User: What surface does this nanobody cover on its target, a hotdog fold thioesterase from Flavobacteriia?

Target: METLEITYTDVGDNFMTASMPVTSKVHQPDGVLNGGATVALAESLGGAASHVFVDTSKYLVRGVEIAANHLKSVRSGHVHAKAVLLHKGRTLQLWDIKVTDDEGNLISVVKLTNILLPKS

Starting nanobody: QVQLVETGGGSVQAGDSLTLSCAASERSSNFFLMGWYRQVPGKEREPVAALLVGGGRANYADSVEGRFTISRDNAKNTMYLRMSSLKPEDTAVYYCAALGVGGIADALGYWGQGTQVTVSS

Modelled complex:
């Protein structure tokens, strides 16, 4: 995660935000942001957000599924992710994660499902 | 091993002030969030106040906003919760907590042992 330079920027009751610079470290060969790096940003953010709202002395948070649609290419600047909690049950959390460029244009949409497992 | 140690708990009367301190046993650059949680017996721990390490921005539960202030002294690796205008419903065990980056979709949780705050009417 340090290699991607992800920074968590805000946290609230049902959301968390992060940003990541778009540099050659995250480019694919044609010089645009690698979609896998965008997924890594979203999963990192959703994982962190899931822990904020969980008693981690009693529960382990584990990823179940992540699904992403990449809508726009980005070459430079930063990308910004906002995770909004769509559902929190006893065992499942569903996050809606939108990734935008510096101008606010939507570049990817991600759904993340995490599960809460009791610690033994 | 990183340990978090709370101090400053105790018994006070409604309207009084109390400041909690949380010292980390080691400097750790992996924390992205630090905060205070509290637990009333029979209930889950609930967040009270949180501070993003890199940004200095603070967030508060509605029930304590305007009365509690979270702050951090980075040089001493110590976090504080200043509680003023205390009410009997603030009675709880208060826990210092930190979240660190453990990997993709993981975050490490660190917790202190807790300090009792009791507010009498």
């Amino acid at each position: 995660m340090e290699t991607l330079e992800i920074t968590y920027t805000d946290v609230g009751d049902n959301f968390m935000t992060a940003s990541m610079p778009v540099t050659s470290k995250v480019h694919q060969p044609d010089g645009v942001l690698n979609g896998g790096a965008t997924v890594a940003l979203a999963e990192s953010l959703g994982g962190a957000a899931s822990h904020v709202f969980v008693d981690t002395s009693k529960y382990l948070v584990r990823g179940v599924e992540i699904a992403a649609n990449h809508l726009k290419s980005v070459r430079s600047g930063h990308v910004h992710a906002k995770a909004v909690l769509l559902h929190k049950g006893r065992t499942l959390q569903l996050w809606d994660i939108k990734v935008t460029d510096d101008e606010g244009n939507l570049i990817s949409v991600v759904k993340l499902t995490n599960i809460l497992l009791p610690k033994s | 091993q990183v340990q978090l140690v709370e101090t400053g708990g105790g018994s006070v009367q409604a309207g009084d002030s109390l400041t909690l301190s949380c010292a980390a046993s080691e400097r750790s650059s992996n924390f992205f969030l630090m905060g205070w949680y509290r637990q009333v017996p029979g209930k889950e721990r609930e967040p009270v106040a949180a501070l993003l390490v890199g940004g200095g921005r603070a967030n508060y539960a509605d029930s304590v906003e305007g009365r509690f202030t979270i702050s951090r002294d980075n040089a001493k690796n110590t976090m504080y919760l200043r509680m003023s205008s205390l009410k009997p419903e603030d009675t709880a065990v208060y826990y210092c907590a930190a979240l660190g980056v453990g990997g993709i979709a993981d975050a490490l949780g660190y917790w202190g042992q807790g300090t009792q705050v009791t507010v009498s009417s």

Expert: It covers a strand around the target's Y8 to V11, a helix running through A48, H51 and V52, and the loop that follows. Numbering is sequential along each chain, with no antibody scheme. Structures and outcomes alike are inferred from a model's predictions, not measured. Each variant is compared with the parent sequence, the best design so far.

User: What does G109K do in the binder's CDR3?

Expert: G109 only grazes the target's T56. The change is predicted to be deleterious. The variant cannot be placed reliably, perhaps because a long, charged side chain fits poorly here.

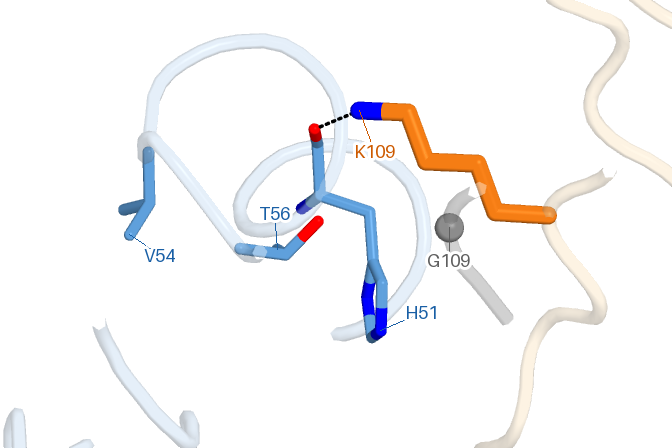
G109K near target H51, V54 and T56, with the old side chain gray, the new one orange and target residues blue. Dashes in these pictures mark polar contacts in a single prediction; the text goes by what most predictions agree on, which may be fewer bonds.

User: What about G54E with A107F?

Expert: G54 in CDR2 has no steady contact, while A107 in CDR3 touches the target's H51 and hydrogen-bonds to it through the backbone. The pair is expected to help greatly and becomes the parent sequence. E54 meets the target's T7, and F107 lies across its S44, G47, A48 and H51. Those small helix residues plausibly leave room for a ring, though neither change is tested alone.

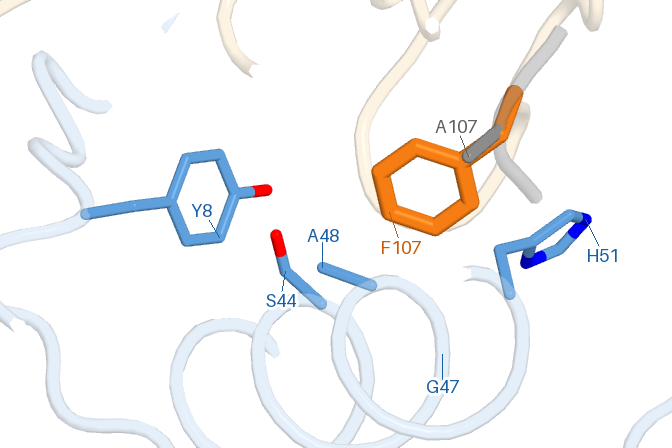
A107F with target Y8, S44, G47, A48 and H51.

User: And L52M with E54W?

Expert: In CDR2, L52 rests along the target's Y8 to V11, and E54 against its T7. Together the changes are predicted to be strongly deleterious. M52 keeps those neighbors and adds the target's M16, while W54 still meets T7. The binder's W111 leaves the target's S57, but the contacts hardly explain so large a setback.

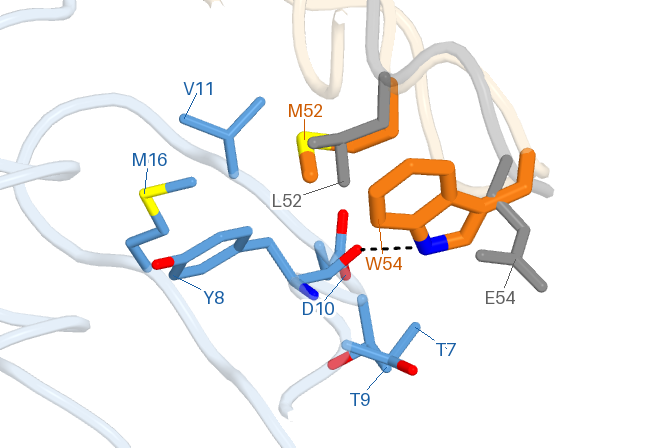
L52M and E54W with target T7 to V11 and M16.

User: How does G100A fare?

Expert: G100 in CDR3 makes no lasting target contact. The prediction is neutral, so the parent sequence stays. Alanine makes none either, and although the binder's L99 picks up the target's V52, the added methyl seems merely tolerated.

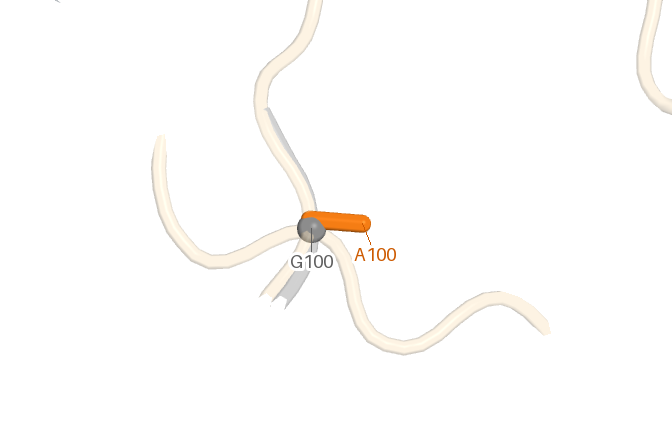
G100A, with no target residue close enough to draw.

User: What if F32Y, L99G and G109S come together?

Expert: F32 in CDR1 sits against the target's Y8, M16 and A48. In CDR3, L99 touches the target's H51 and G109 brushes its T56. This combination is expected to hurt badly, and no dependable pose emerges. A hydroxyl in a largely nonpolar patch or the loss of leucine's bulk could be responsible, but the changes cannot be separated.

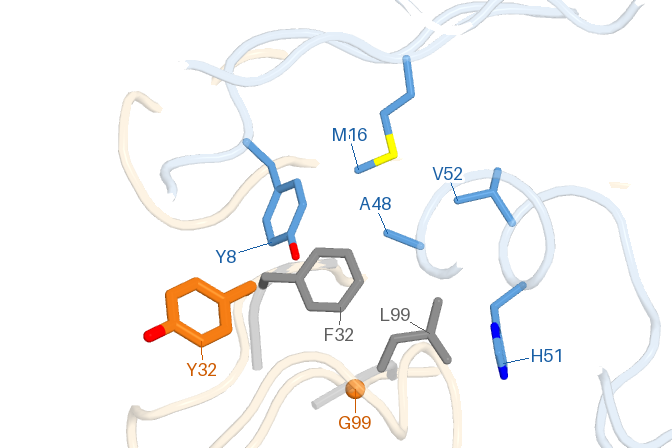
F32Y and L99G with target Y8, M16, A48, H51 and V52.

User: What about G55T, I104T and L108Y?

Expert: G55 in CDR2 and L108 in CDR3 lack steady contacts. I104 in CDR3 touches the target's L4 and A40, with a backbone hydrogen bond to its S44. The trio is predicted to be beneficial and is carried forward. T55 rests on the target's T9 and hydrogen-bonds to its backbone, T104 only skims S44, and Y108 stays off the interface. The framework also gains contacts, E44 with the target's Y59 and R45 with its D55 and S57. Threonine may suit the strand's exposed backbone, but the credit belongs to the set.

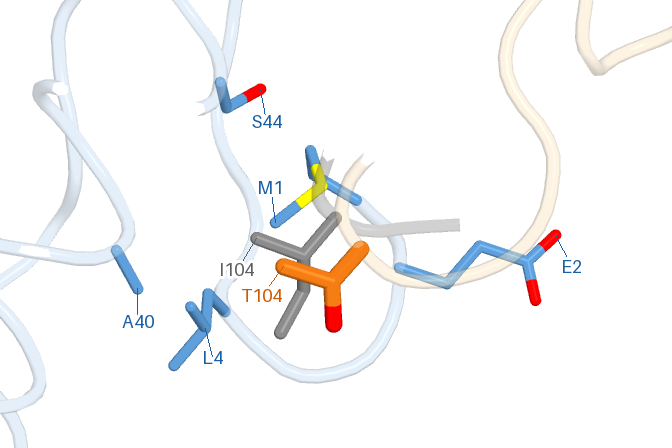
I104T with target M1, E2, L4, A40 and S44.

User: Does A105T make a difference?

Expert: A105 in CDR3 has no consistent partner by now. The change is predicted to be neutral and is not kept. T105 reaches the target's E43, while the binder's E44 loses the target's Y59, so gains and losses may cancel.

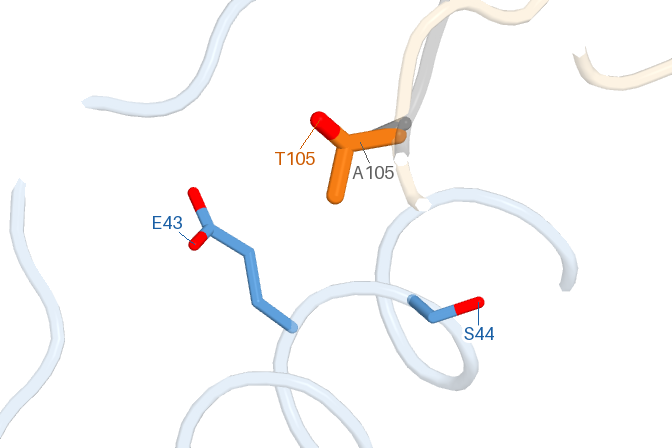
A105T with target E43 and S44.

User: And F32I?

Expert: F32 contacts the target's Y8, M16 and A48. Isoleucine is expected to make little difference, and the parent sequence stands. I32 retains only Y8, which suggests that a nonpolar side chain can serve here without being aromatic.

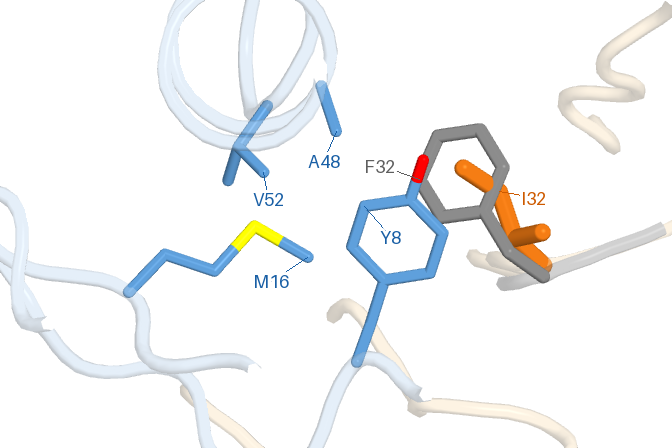
F32I with target Y8, M16, A48 and V52.

User: What happens with R57Y and T104V?

Expert: R57 in CDR2 forms a salt bridge with the target's D10, and T104 lightly touches its S44. The predicted effect is severely deleterious. The model finds no convincing placement. Tyrosine cannot supply the charge that pairs with D10, a plausible cause, though valine's part is unknown.

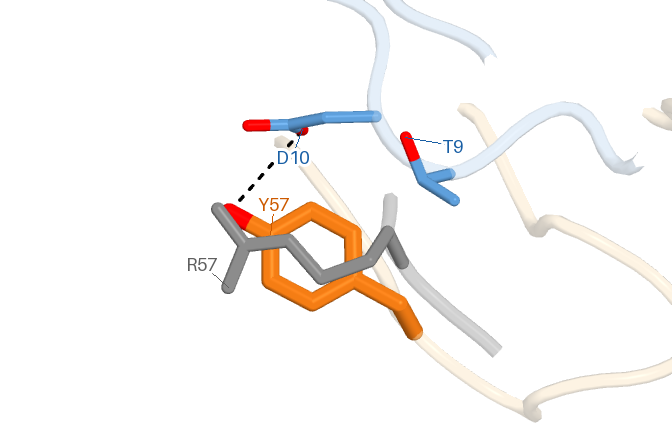
R57Y with target T9 and D10.

User: How about N30R with L52W?

Expert: N30 in CDR1 has no stable contact, whereas L52 lies along the target's Y8 to V11. These changes are expected to hurt considerably. The pose becomes uncertain. Tryptophan may be too bulky against the strand, but the new arginine could also contribute.

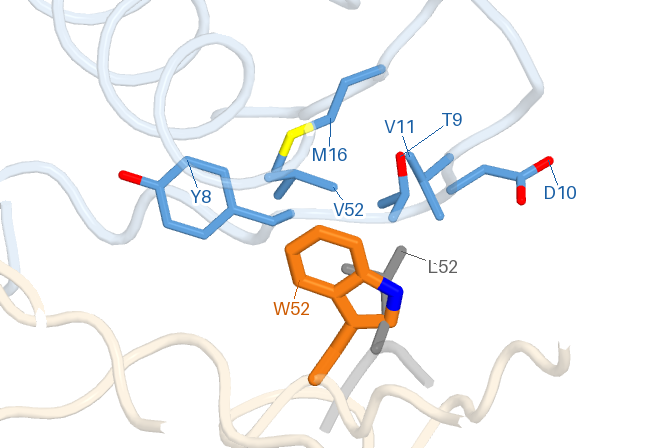
L52W with target Y8 to V11, M16 and V52.

User: What does R57L do alone?

Expert: It replaces the arginine paired with the target's D10, and is predicted to be deleterious. L57 just brushes the target's T9, and the salt bridge is gone. The binder's E44 also loses the target's Y59, but that happens in neutral variants too, so the missing charge pair is the likelier reason.

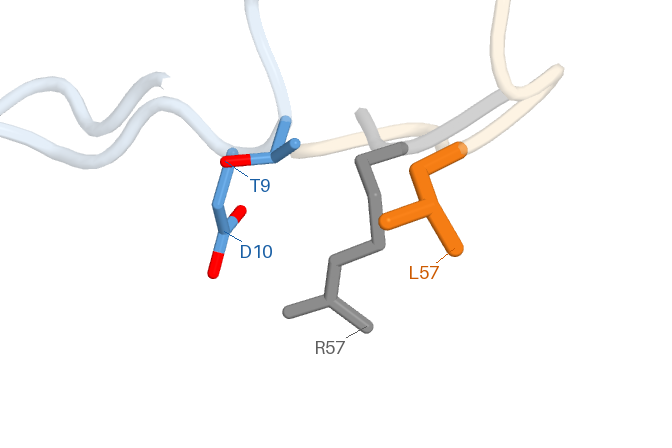
R57L with target T9 and D10.

User: And F32W, L52T and N59H together?

Expert: F32 touches the target's Y8, M16 and A48, and L52 its Y8 to V11. N59 in CDR2 meets the target's V11 and G12 and hydrogen-bonds to D13. A strongly deleterious effect is predicted. W32 adds the target's V52 and H59 bonds to D13's backbone as well, but T52 loses Y8. Poorer nonpolar cover of the strand may outweigh those additions, though no single change is isolated.

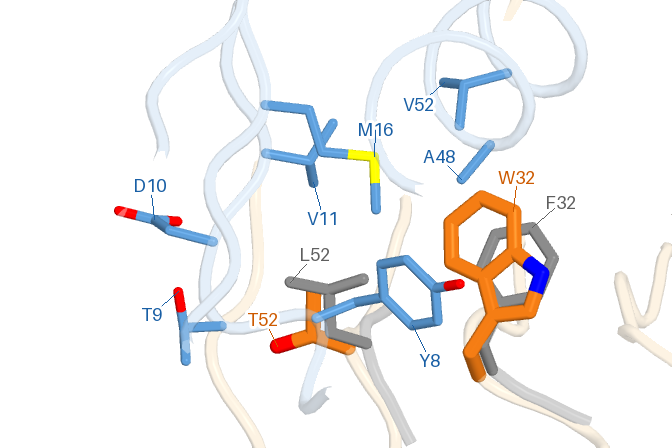
L52T and F32W with target Y8 to V11, M16, A48 and V52.

User: What about F32Y with L52H?

Expert: Both original residues touch the target's Y8, with F32 extending to its M16 and A48 and L52 following its strand. The pair is expected to hurt a great deal. No reliable arrangement appears, possibly because both changes bring polar groups into a largely nonpolar contact.

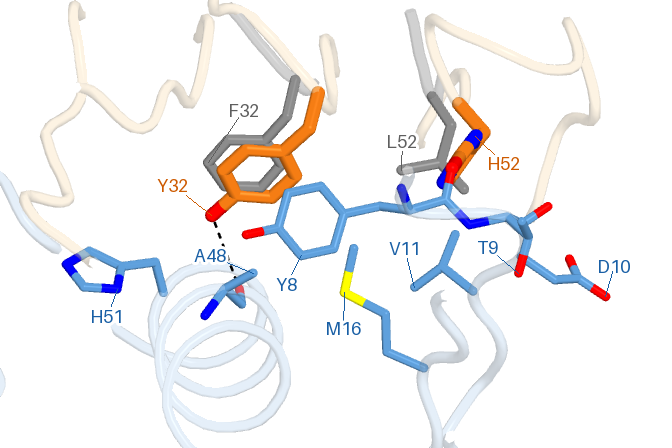
F32Y and L52H with target Y8 to V11, M16, A48 and H51.

User: And F32Y with L33D and L99V?

Expert: Next to F32 and its patch around the target's Y8, L33 in CDR1 touches the target's V52, and L99 its H51 and V52. The set is predicted to be highly deleterious, with no trustworthy pose. Burying aspartate against valine would be costly. F32Y again appears in a poor variant, but it is never tried alone.

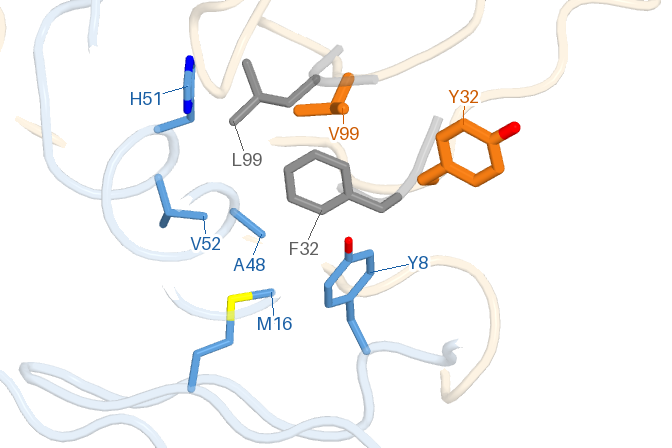
F32Y and L99V, with the variant laid onto the earlier design's pose, near target Y8, M16, A48, H51 and V52.

User: What do L33F, L52V and T55E do?

Expert: L33 contacts the target's V52, L52 covers its Y8 to V11, and T55 hydrogen-bonds to its T9 backbone. This variant is expected to hurt substantially. F33 adds the target's V11, but V52 on the binder no longer reaches Y8, and E55 touches T9 without the hydrogen bond. Either loss might matter, as might an acid placed near the target's D10.

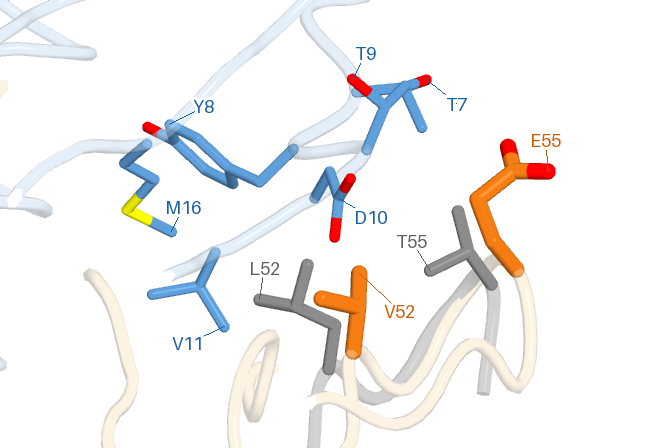
L52V and T55E with target T7 to V11 and M16.

User: How does F32M compare?

Expert: Here again F32 starts against the target's Y8, M16 and A48. Methionine is predicted to be neutral and is not adopted. M32 holds Y8 and A48 but gives up M16. As with isoleucine, a nonpolar contact with Y8 appears sufficient.

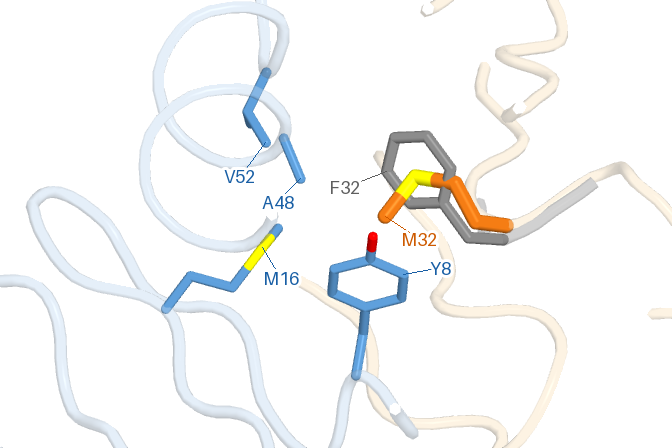
F32M with target Y8, M16, A48 and V52.

User: What about G109S by itself?

Expert: G109 has no steady contact in this parent sequence. Serine is predicted to be beneficial and is kept. S109 hydrogen-bonds to the target's T56, while the binder's T104 gains the target's A40 and W111 regains its S57. A short hydroxyl side chain seems to fit where lysine does not. The earlier setback involving G109S therefore probably reflects F32Y, L99G or both, although the parent sequence differs.

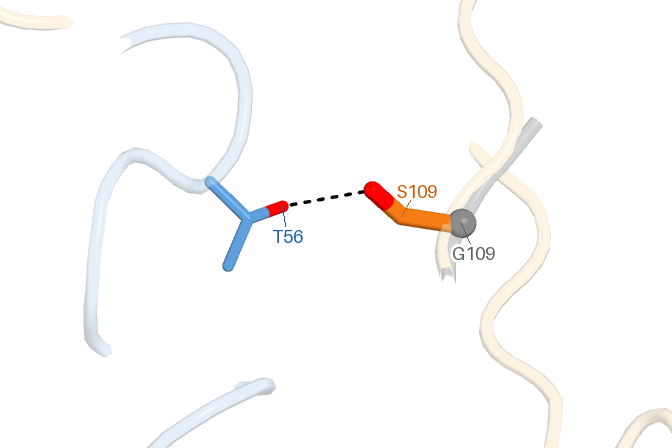
G109S with target T56.

User: Which design comes out best, and what does this target want?

Expert: The best carries G54E, G55T, I104T, A107F, L108Y and G109S. It is predicted to be far better than the start, with a confidently modelled interface.

Final nanobody: QVQLVETGGGSVQAGDSLTLSCAASERSSNFFLMGWYRQVPGKEREPVAALLVETGRANYADSVEGRFTISRDNAKNTMYLRMSSLKPEDTAVYYCAALGVGGTADFYSYWGQGTQVTVSS

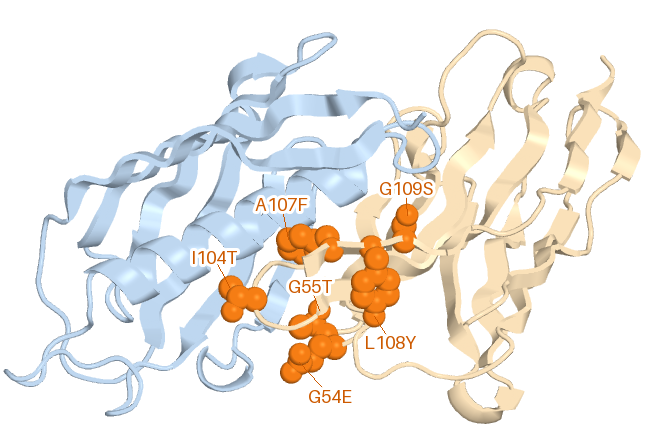
The whole final complex, with the target pale blue, the binder pale orange and side chains that differ from the start as orange spheres.

Along the target's strand, the predictions favor binder R57 paired with D10, T55 bonded to the T9 backbone, and L52 covering Y8 to V11. Every variant replacing L52 fares much worse, though always alongside other changes. Binder E54 and N59 flank this stretch, meeting the target's T7 and D13.

Over the target's helix, they favor nonpolar side chains: phenylalanine at binder 107 across S44 to H51, and leucines at 33 and 99 against V52. Binder position 32, facing the target's Y8, accepts phenylalanine, isoleucine or methionine. At the target's loop, they favor serine at binder 109 for T56, beside the framework contacts of E44, R45 and W111.

The predictions argue most directly against lysine at binder 109 and against losing the positive charge at 57. On evidence from combined changes only, they also discourage polar groups at 32, 33 and 52 and shorter side chains at 99. Extra contacts alone do not assure better predicted binding.